Q: What chemical problem does this site on the target, an Ig-like domain-containing protein, pose for a nanobody?

A: Its strands and loops mix acidic side chains with small polar residues and prolines, offering little large hydrophobic surface. A binder has to replace the water around those polar groups with suitable partners. All the structures and outcomes discussed here are computed, and none is measured.

Q: Here are the sequences, with residues numbered sequentially along each chain rather than by an antibody scheme.

Target: MAKTAKQRKRSMAGFVGANGGTPLAPENSAAPEVTGTAQVGEELTASAGTWTGRPAPSLSYQWNRDGEPISGATANTYEPIEDDVGSPLTVTVTAANWSGTAAETSDPTANVAAAA

Starting nanobody: DVQLVESGGGLVNPGGSLRLSCAASGRTISNHIMGWFRQAPGKEREFVVAITLSGKTTDAVSLEGRFTISRDNAKNTVYLQINSLRPEDTAVYYCASAKLTGFRPNKDESDYDYWGQGTLVTVSS

Structure prediction before any mutation:
């Protein structure tokens, strides 16, 4: 009697997530990037980078001036202001699902230039 | 993840100078705020100085400008220059880096994600 195949394939000790796969906390495999001109009045755009996770994580953004959070700057775009002049900007992307959270910060832009 | 290793500690005479190094590995520190902390015997660990991505620095006011941080991103290294050493500067000095700076001030040790093992500075009397 060949019962060995049945008994082996059913080690279901792990939790099965919403999509029928093993839940995985978010992990970053490619950092976020900032594109656009670092200049007052010019819109910058954050790419989210590449994230794994099951279920697919939700992403949130925080723009930073020289490493300090810019209050309210939480969209995937940011338009530099005069207070930014002389500072490099970064964006931190936080990935979250019910298994956990992870965050990654972009490389810095050039120092923000004054308006043209 | 970042690994931080301090070096350059040792015994120095009062009034002397010392330069500590903090070599980072694992990833570049170019997008990290870097800081130095110290812990004297019997005391809580305290902030010494930090440096931003652009090179701006903040130091503890009580240290009277005797401590200067610098960074060399090409070498993935941070330095602490300590001048006019006093016996009360005797402490273990720790290098720290903050990757996720978007939520916390840079003077609070809870804002730093990675820490070195420390290097001992002893100022003789």
């Amino acid at each position: 009697m060949a019962k060995t195949a049945k008994q082996r394939k059913r080690s279901m000790a792990g939790f099965v997530g919403a999509n029928g796969g093993t839940p995985l906390a978010p992990e970053n495999s490619a950092a976020p990037e900032v594109t656009g001109t670092a200049q007052v009045g010019e819109e910058l755009t954050a790419s989210a980078g590449t994230w794994t996770g099951r279920p697919a994580p939700s992403l949130s953004y925080q723009w930073n001036r020289d490493g300090e959070p810019i209050s309210g700057a939480t969209a995937n775009t940011y338009e530099p202001i005069e207070d930014d002049v002389g500072s490099p900007l970064t964006v931190t992307v936080t990935a979250a699902n019910w298994s956990g959270t992870a965050a990654e910060t972009s490389d810095p832009t050039a120092n923000v230039a004054a308006a043209a | 993840d970042v690994q931080l290793v301090e070096s350059g500690g040792g015994l120095v005479n009062p009034g002397g100078s010392l330069r500590l190094s903090c070599a980072a590995s694992g990833r570049t520190i170019s997008n990290h705020i870097m800081g130095w902390f110290r812990q004297a015997p019997g005391k809580e660990r305290e902030f010494v100085v930090a440096i931003t991505l652009s090179g701006k620095t903040t130091d503890a006011v009580s240290l009277e400008g005797r401590f200067t941080i610098s960074r060399d991103n090409a070498k993935n290294t941070v330095y602490l220059q300590i001048n006019s050493l006093r016996p009360e500067d005797t402490a273990v000095y720790y290098c720290a880096s903050a990757k996720l700076t978007g939520f916390r001030p840079n003077k609070d040790e809870s804002d730093y994600d990675y820490w070195g093992q420390g290097t001992l500075v002893t100022v003789s009397s």

With this nanobody as the reference, what does I33A in CDR1 do?

A: It is expected to reduce affinity. The binder's I33 only grazes target D66, yet with alanine the complex cannot be placed reliably. The larger side chain may help support the binding loops.

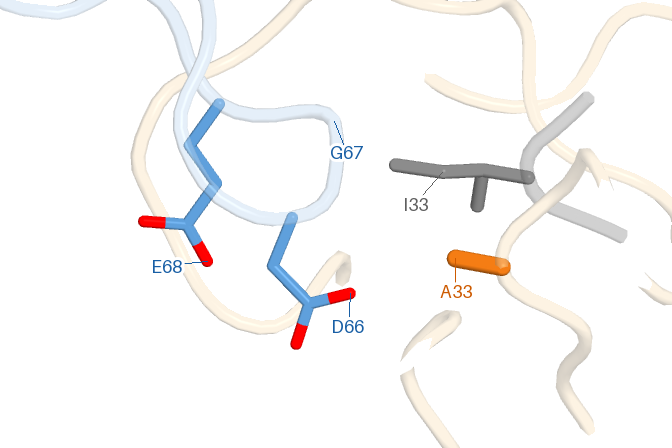
The I33A substitution near target D66, G67 and E68, with the old side chain gray, the new one orange and target residues blue. Each close-up shows one of several predicted models, with close polar atoms joined by dashes; a bond that most other predictions lack is treated as absent in the text.

Q: What about R27L, also in CDR1?

A: Predicted affinity falls. The binder's R27 forms a salt bridge with target E104, which leucine cannot make, and the modelled binding mode becomes uncertain. That charge pair probably helps position the nanobody.

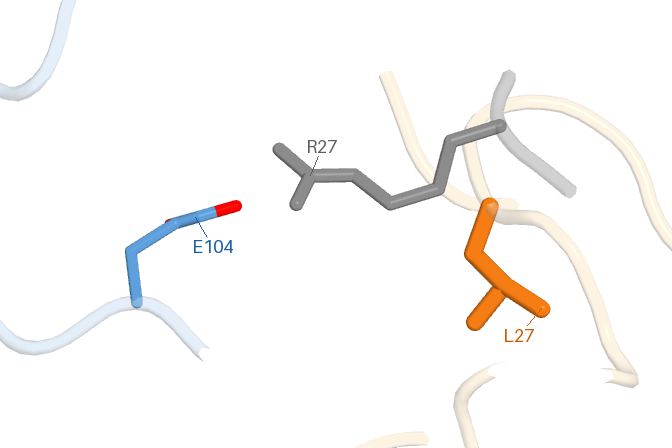
R27L near target E104, with the variant laid onto the reference pose.

Q: How does F103I in CDR3 fare?

A: Affinity is expected to stay about the same, so the reference stands. Phenylalanine and isoleucine both just brush target P69, suggesting that the aromatic ring adds little.

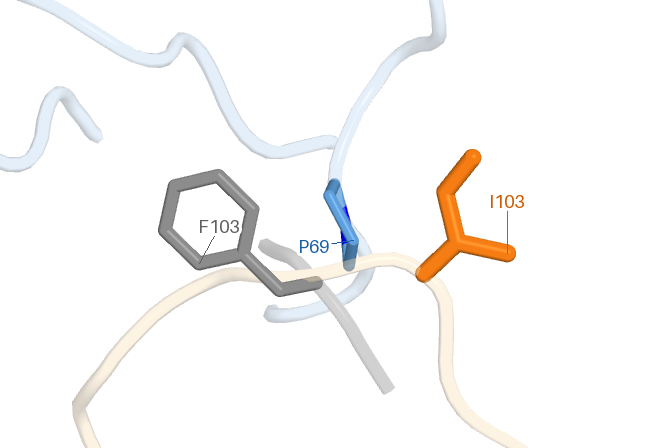
F103I near target P69, with the reference binder laid onto the new pose.

Q: And S54Y in CDR2?

A: This substitution is expected to reduce affinity. The binder's S54 hydrogen-bonds to target D66 through both backbone and side chain, and rests against target P88. Tyrosine leaves no dependable pose, perhaps because its ring is too large for this spot.

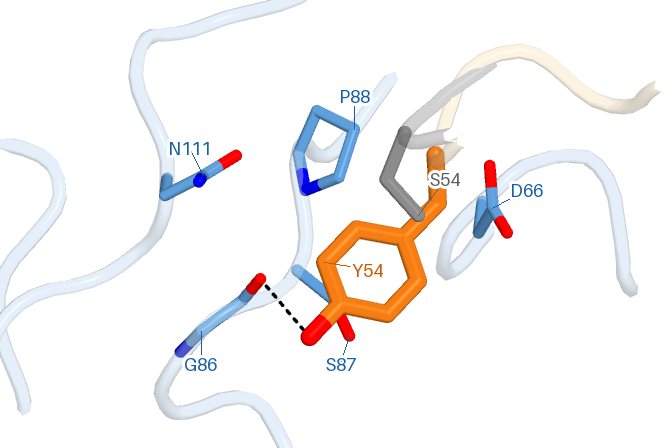
S54Y with target D66, G86, S87, P88 and N111.

Q: What comes of T52N, in the same loop?

A: Weaker binding is predicted. The binder's T52 lies against target D66 and hydrogen-bonds to it. Asparagine can also donate hydrogen bonds, but the binding mode becomes unclear, so polarity alone seems insufficient.

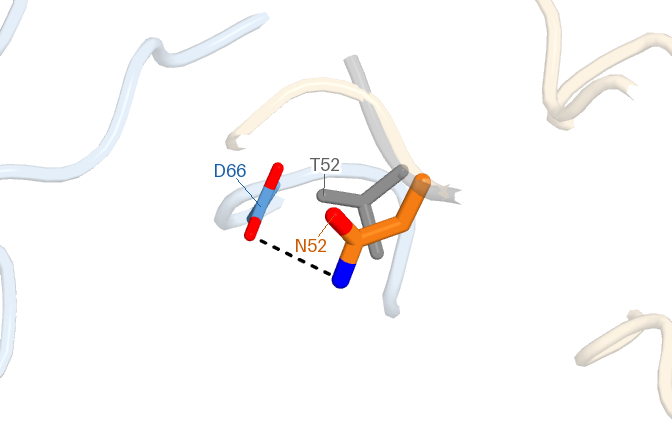
T52N beside target D66.

Q: What does H32K in CDR1 do?

A: It is expected to enhance affinity greatly, and this design becomes the reference. Neither histidine nor lysine keeps a consistent contact with the target, and the binder's S54 loses its contact with target P88, so the contacts do not explain the gain. Added positive charge facing an acidic target is one possibility, and altered loop shape another.

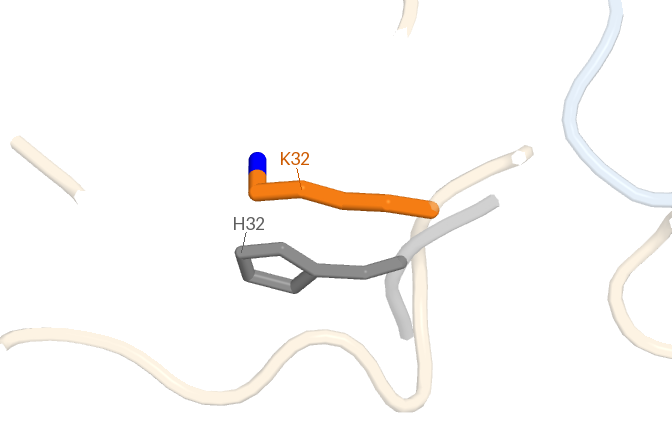
H32K, with no target residue close enough to be drawn.

Q: With K32 in place, how does R104I in CDR3 compare?

A: Predicted affinity hardly moves, and arginine stays. The binder's R104 lies against target E68 and forms a salt bridge with it, but also sits near the positive charge of target R65. Isoleucine only skims E68. Losing an attraction and a repulsion together may roughly cancel out.

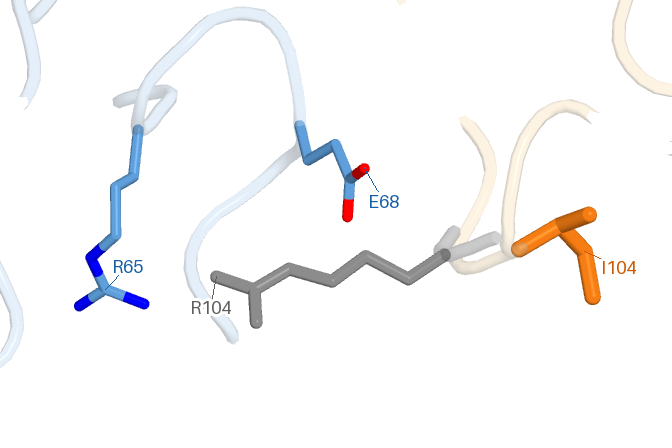
R104I with target R65 and E68.

Q: What about K56S in CDR2?

A: A large reduction in affinity is expected. The binder's K56 makes only glancing contact with target D66 and S87, and serine keeps just the light touch on D66. That seems too little to explain the drop, although lysine's charge may attract the aspartate without a direct salt bridge.

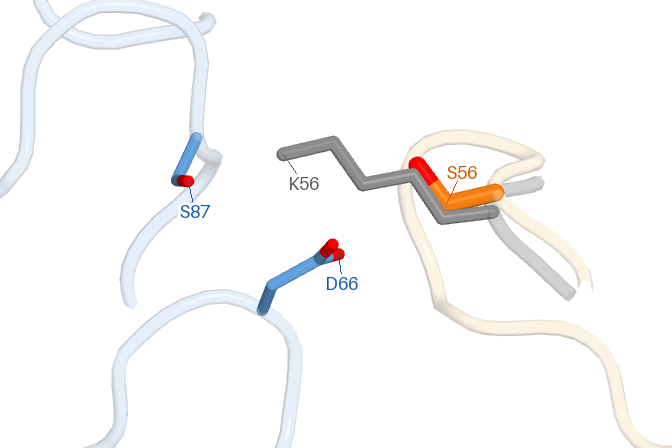
K56S near target D66 and S87.

Q: How does P105R in CDR3 turn out?

A: It is expected to enhance affinity and is carried into the reference. Neither residue engages the target persistently, but other contacts shift. The binder's R104 gains a hydrogen bond to the backbone of target G67 and stops lying against target E68. The binder's L53 and L100 lose contact with target G67 and T92, respectively. Replacing proline may let the loop settle differently, and the extra charge could also help.

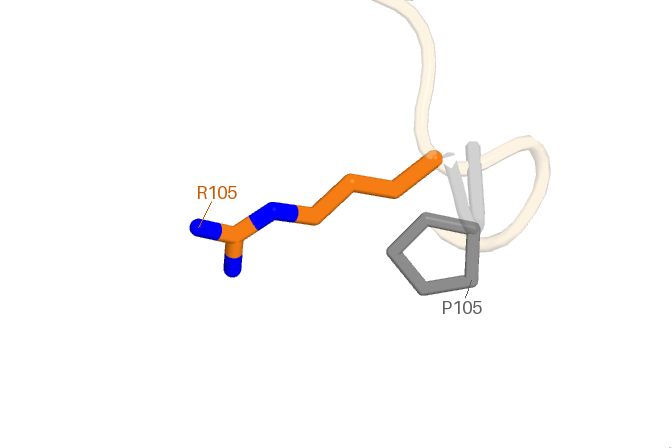
P105R, with no target residue within drawing range.

Q: And A98L, near the start of CDR3?

A: No real change in affinity is predicted, so alanine remains. Neither side chain has a lasting target contact. Elsewhere, the binder's L53 regains contact with target G67 and its R104 hydrogen-bonds to target N64, without apparent benefit.

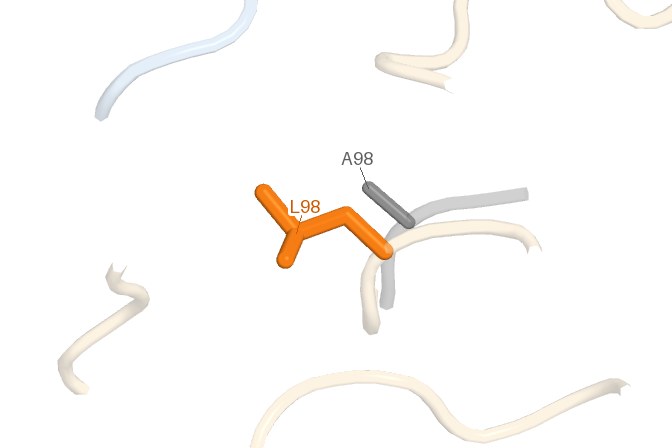
A98L, with no target residue near enough to show.

Q: What does L100Q in CDR3 do?

A: Affinity is expected to rise, making this design the reference. Leucine simply rests against target A103. Glutamine hydrogen-bonds to the backbone of target A103 and T105, and to the T105 side chain. Its amide can both donate and accept hydrogen bonds, which likely suits the exposed polar groups of this strand.

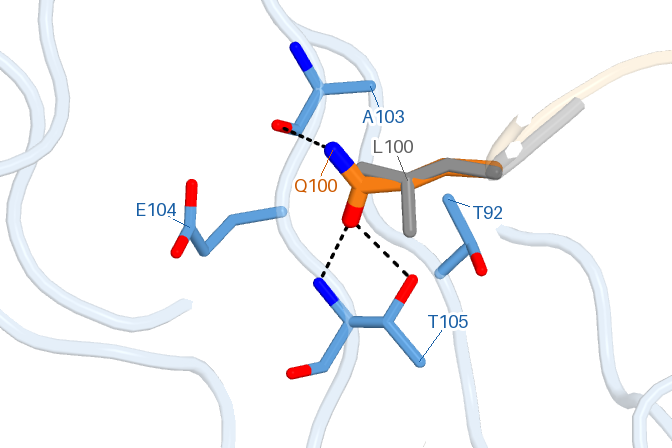
L100Q with target T92, A103, E104 and T105.

Q: What happens with Q100P?

A: The prediction is for reduced affinity. Proline contacts target A103 and its backbone hydrogen-bonds to target T92, but glutamine's bonds to A103 and T105 disappear. The new bond apparently does not make up for them.

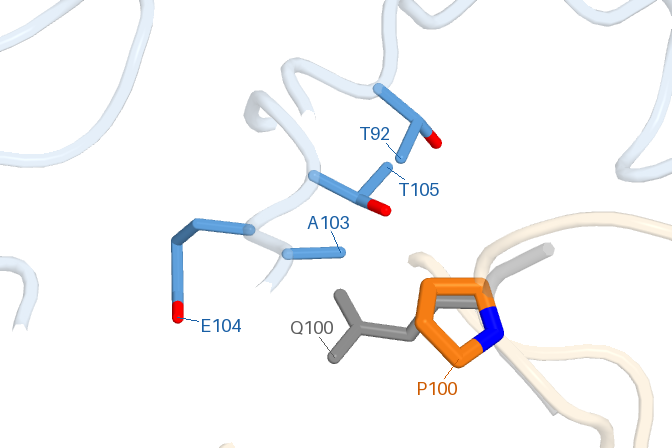
Q100P with target T92, A103, E104 and T105.

Q: And Q100Y?

A: Tyrosine is also expected to reduce affinity, so Q100 stays. The ring lies against target T92 and A103 without reproducing the amide's hydrogen bonds. Leucine, proline and tyrosine all fall short of glutamine, suggesting that polar pairing matters more here than covering surface.

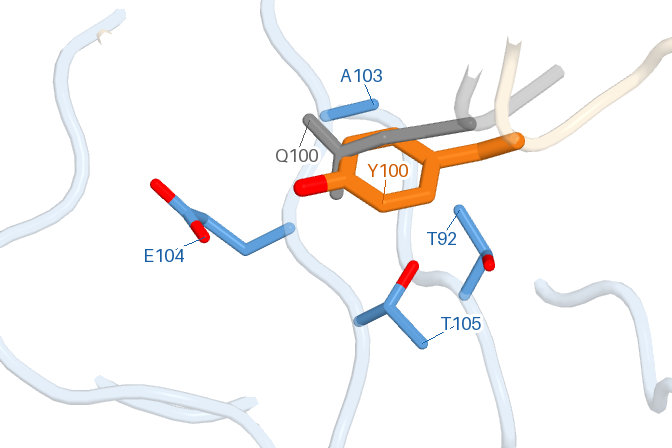
Q100Y with target T92, A103, E104 and T105.

Q: Back in CDR1, how does I33K fare?

A: Predicted affinity drops. In the current reference, the binder's I33 sits against target G67. Lysine keeps that contact and adds a salt bridge with target E68, but the binder's N106 loses its hydrogen bond to E68, so the new pairing may merely displace an existing one. Given the alanine result too, this position seems to prefer a substantial hydrophobic side chain.

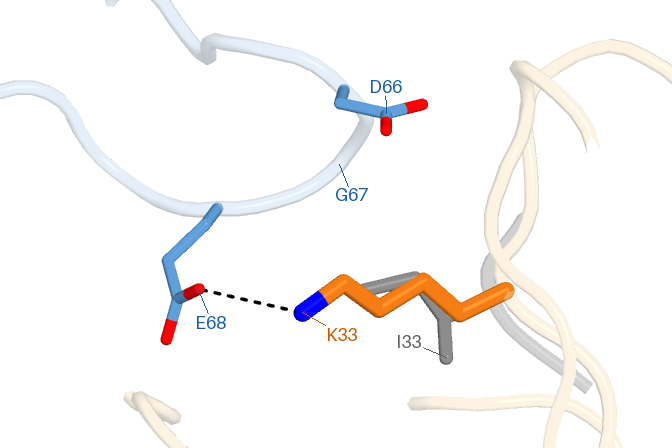
I33K with target D66, G67 and E68.

Q: What about L53Q in CDR2?

A: It is expected to reduce affinity sharply. The binder's L53 nestles against target D66, G67 and P88 while its backbone hydrogen-bonds to D66. With glutamine, no trustworthy pose emerges. Leucine's nonpolar branch probably fits this patch and steadies the backbone bond in a way a flexible amide cannot.

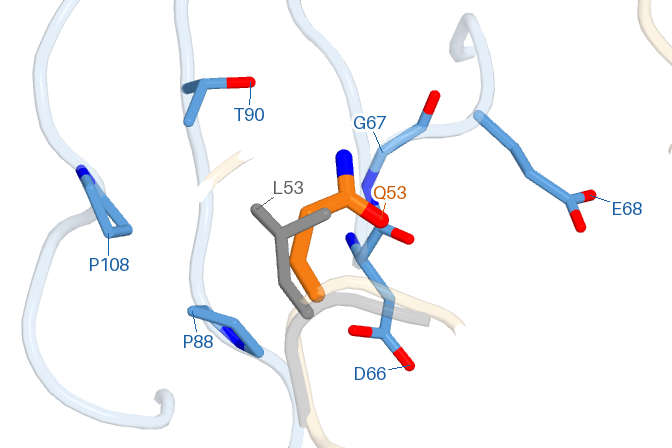
L53Q laid onto the reference pose, with target D66, G67, E68, P88, T90 and P108.

Q: What does S54D do?

A: Here a steep loss of affinity is predicted. Serine's backbone and hydroxyl both hydrogen-bond to target D66, whereas the aspartate design has no reliable placement. Putting one carboxylate beside another is likely to be repulsive.

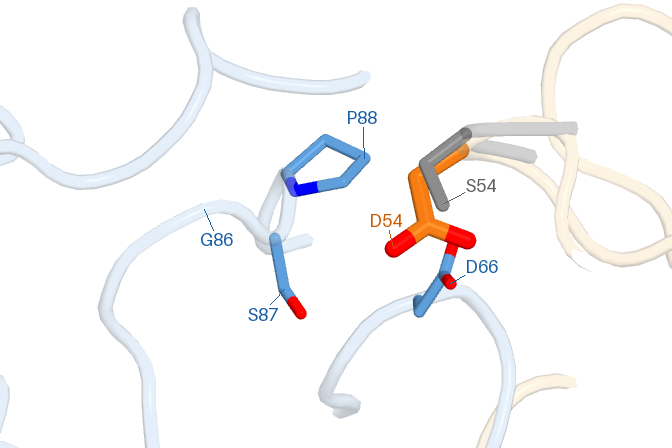
S54D laid onto the reference pose, with target D66, G86, S87 and P88.

Q: How does T52H compare?

A: Affinity is expected to be essentially unchanged, and threonine is retained. Histidine gives up the hydrogen bond to target D66, but lies against both D66 and target E68 and hydrogen-bonds to the latter. Since asparagine fares worse, this position may need a shape that both fits closely and reaches an acidic partner.

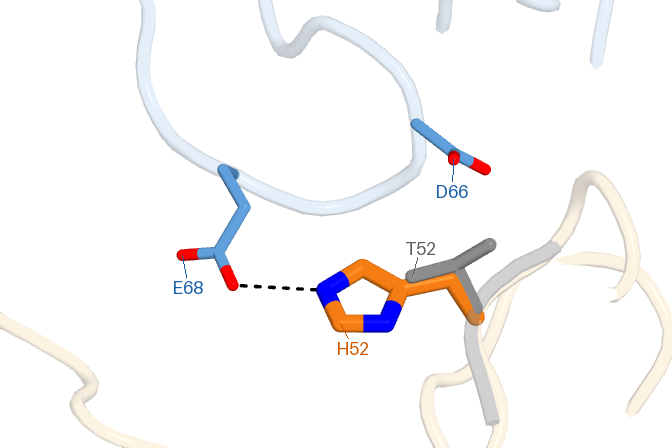
T52H with target D66 and E68.

Q: And S54V?

A: Predicted affinity holds about level, leaving the reference as it is. Valine lacks serine's hydroxyl, but keeps the backbone hydrogen bond to target D66 and fits against D66 and target P88. The hydroxyl therefore looks replaceable. Taken with tyrosine and aspartate, this points to a need for a small, uncharged residue.

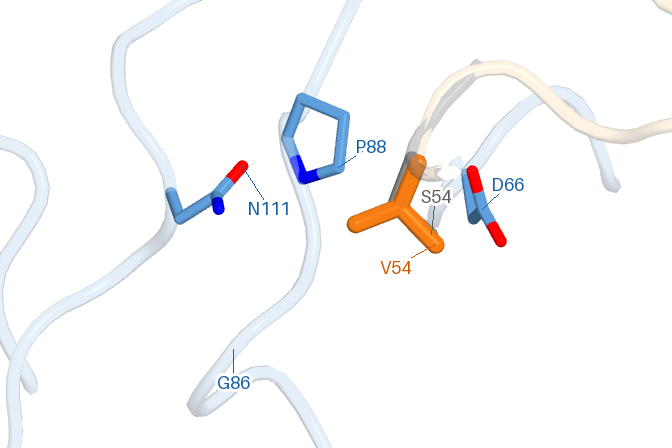
S54V with target D66, G86, P88 and N111.

Q: Which design is best overall?

A: The one carrying H32K, P105R and L100Q. It is expected to bind far more strongly than the starting nanobody, and its interface is predicted with confidence.

Final nanobody: DVQLVESGGGLVNPGGSLRLSCAASGRTISNKIMGWFRQAPGKEREFVVAITLSGKTTDAVSLEGRFTISRDNAKNTVYLQINSLRPEDTAVYYCASAKQTGFRRNKDESDYDYWGQGTLVTVSS

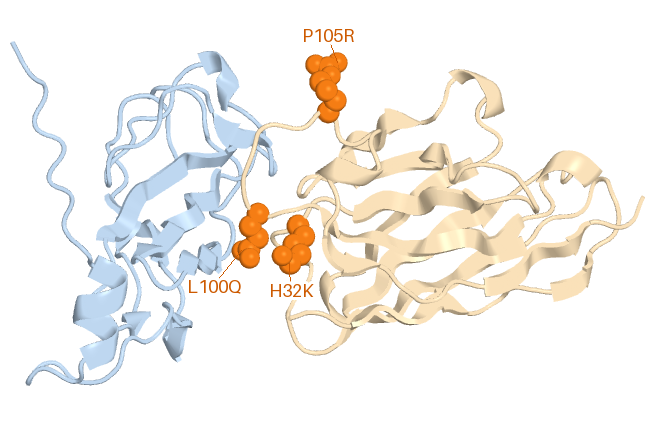
The whole final complex, with the target pale blue, the binder pale orange and the side chains that differ from the start as orange spheres.

Q: What does this target want from a binder?

A: The predictions favor a close fit around target D66, with hydrogen bonds from the binder's backbone at 53 and 54. That goes with threonine or histidine at 52, leucine at 53, a small neutral residue at 54 and lysine at 56. Beside target G67, they favor isoleucine at binder position 33.

Along target A103 to S106, they favor polar partners: the binder's R27 pairs with E104, Q100 bonds to A103 and T105, and N31 bonds to the backbone of T105 and S106. The binder's R104 and N106 add hydrogen bonds to target G67 and E68, though R104 appears dispensable in the earlier reference where it is substituted. The binder's K32 and R105 improve predicted affinity without persistent contacts of their own.

The predictions disfavor an acid or a large ring at binder position 54, asparagine at 52, glutamine at 53, replacing the amide at 100 with a hydrophobic group, and removing the charge at 27 or 56. Positive charge is favored only in certain places: at 33, where isoleucine is preferred to alanine as well, lysine lowers predicted affinity despite making a salt bridge.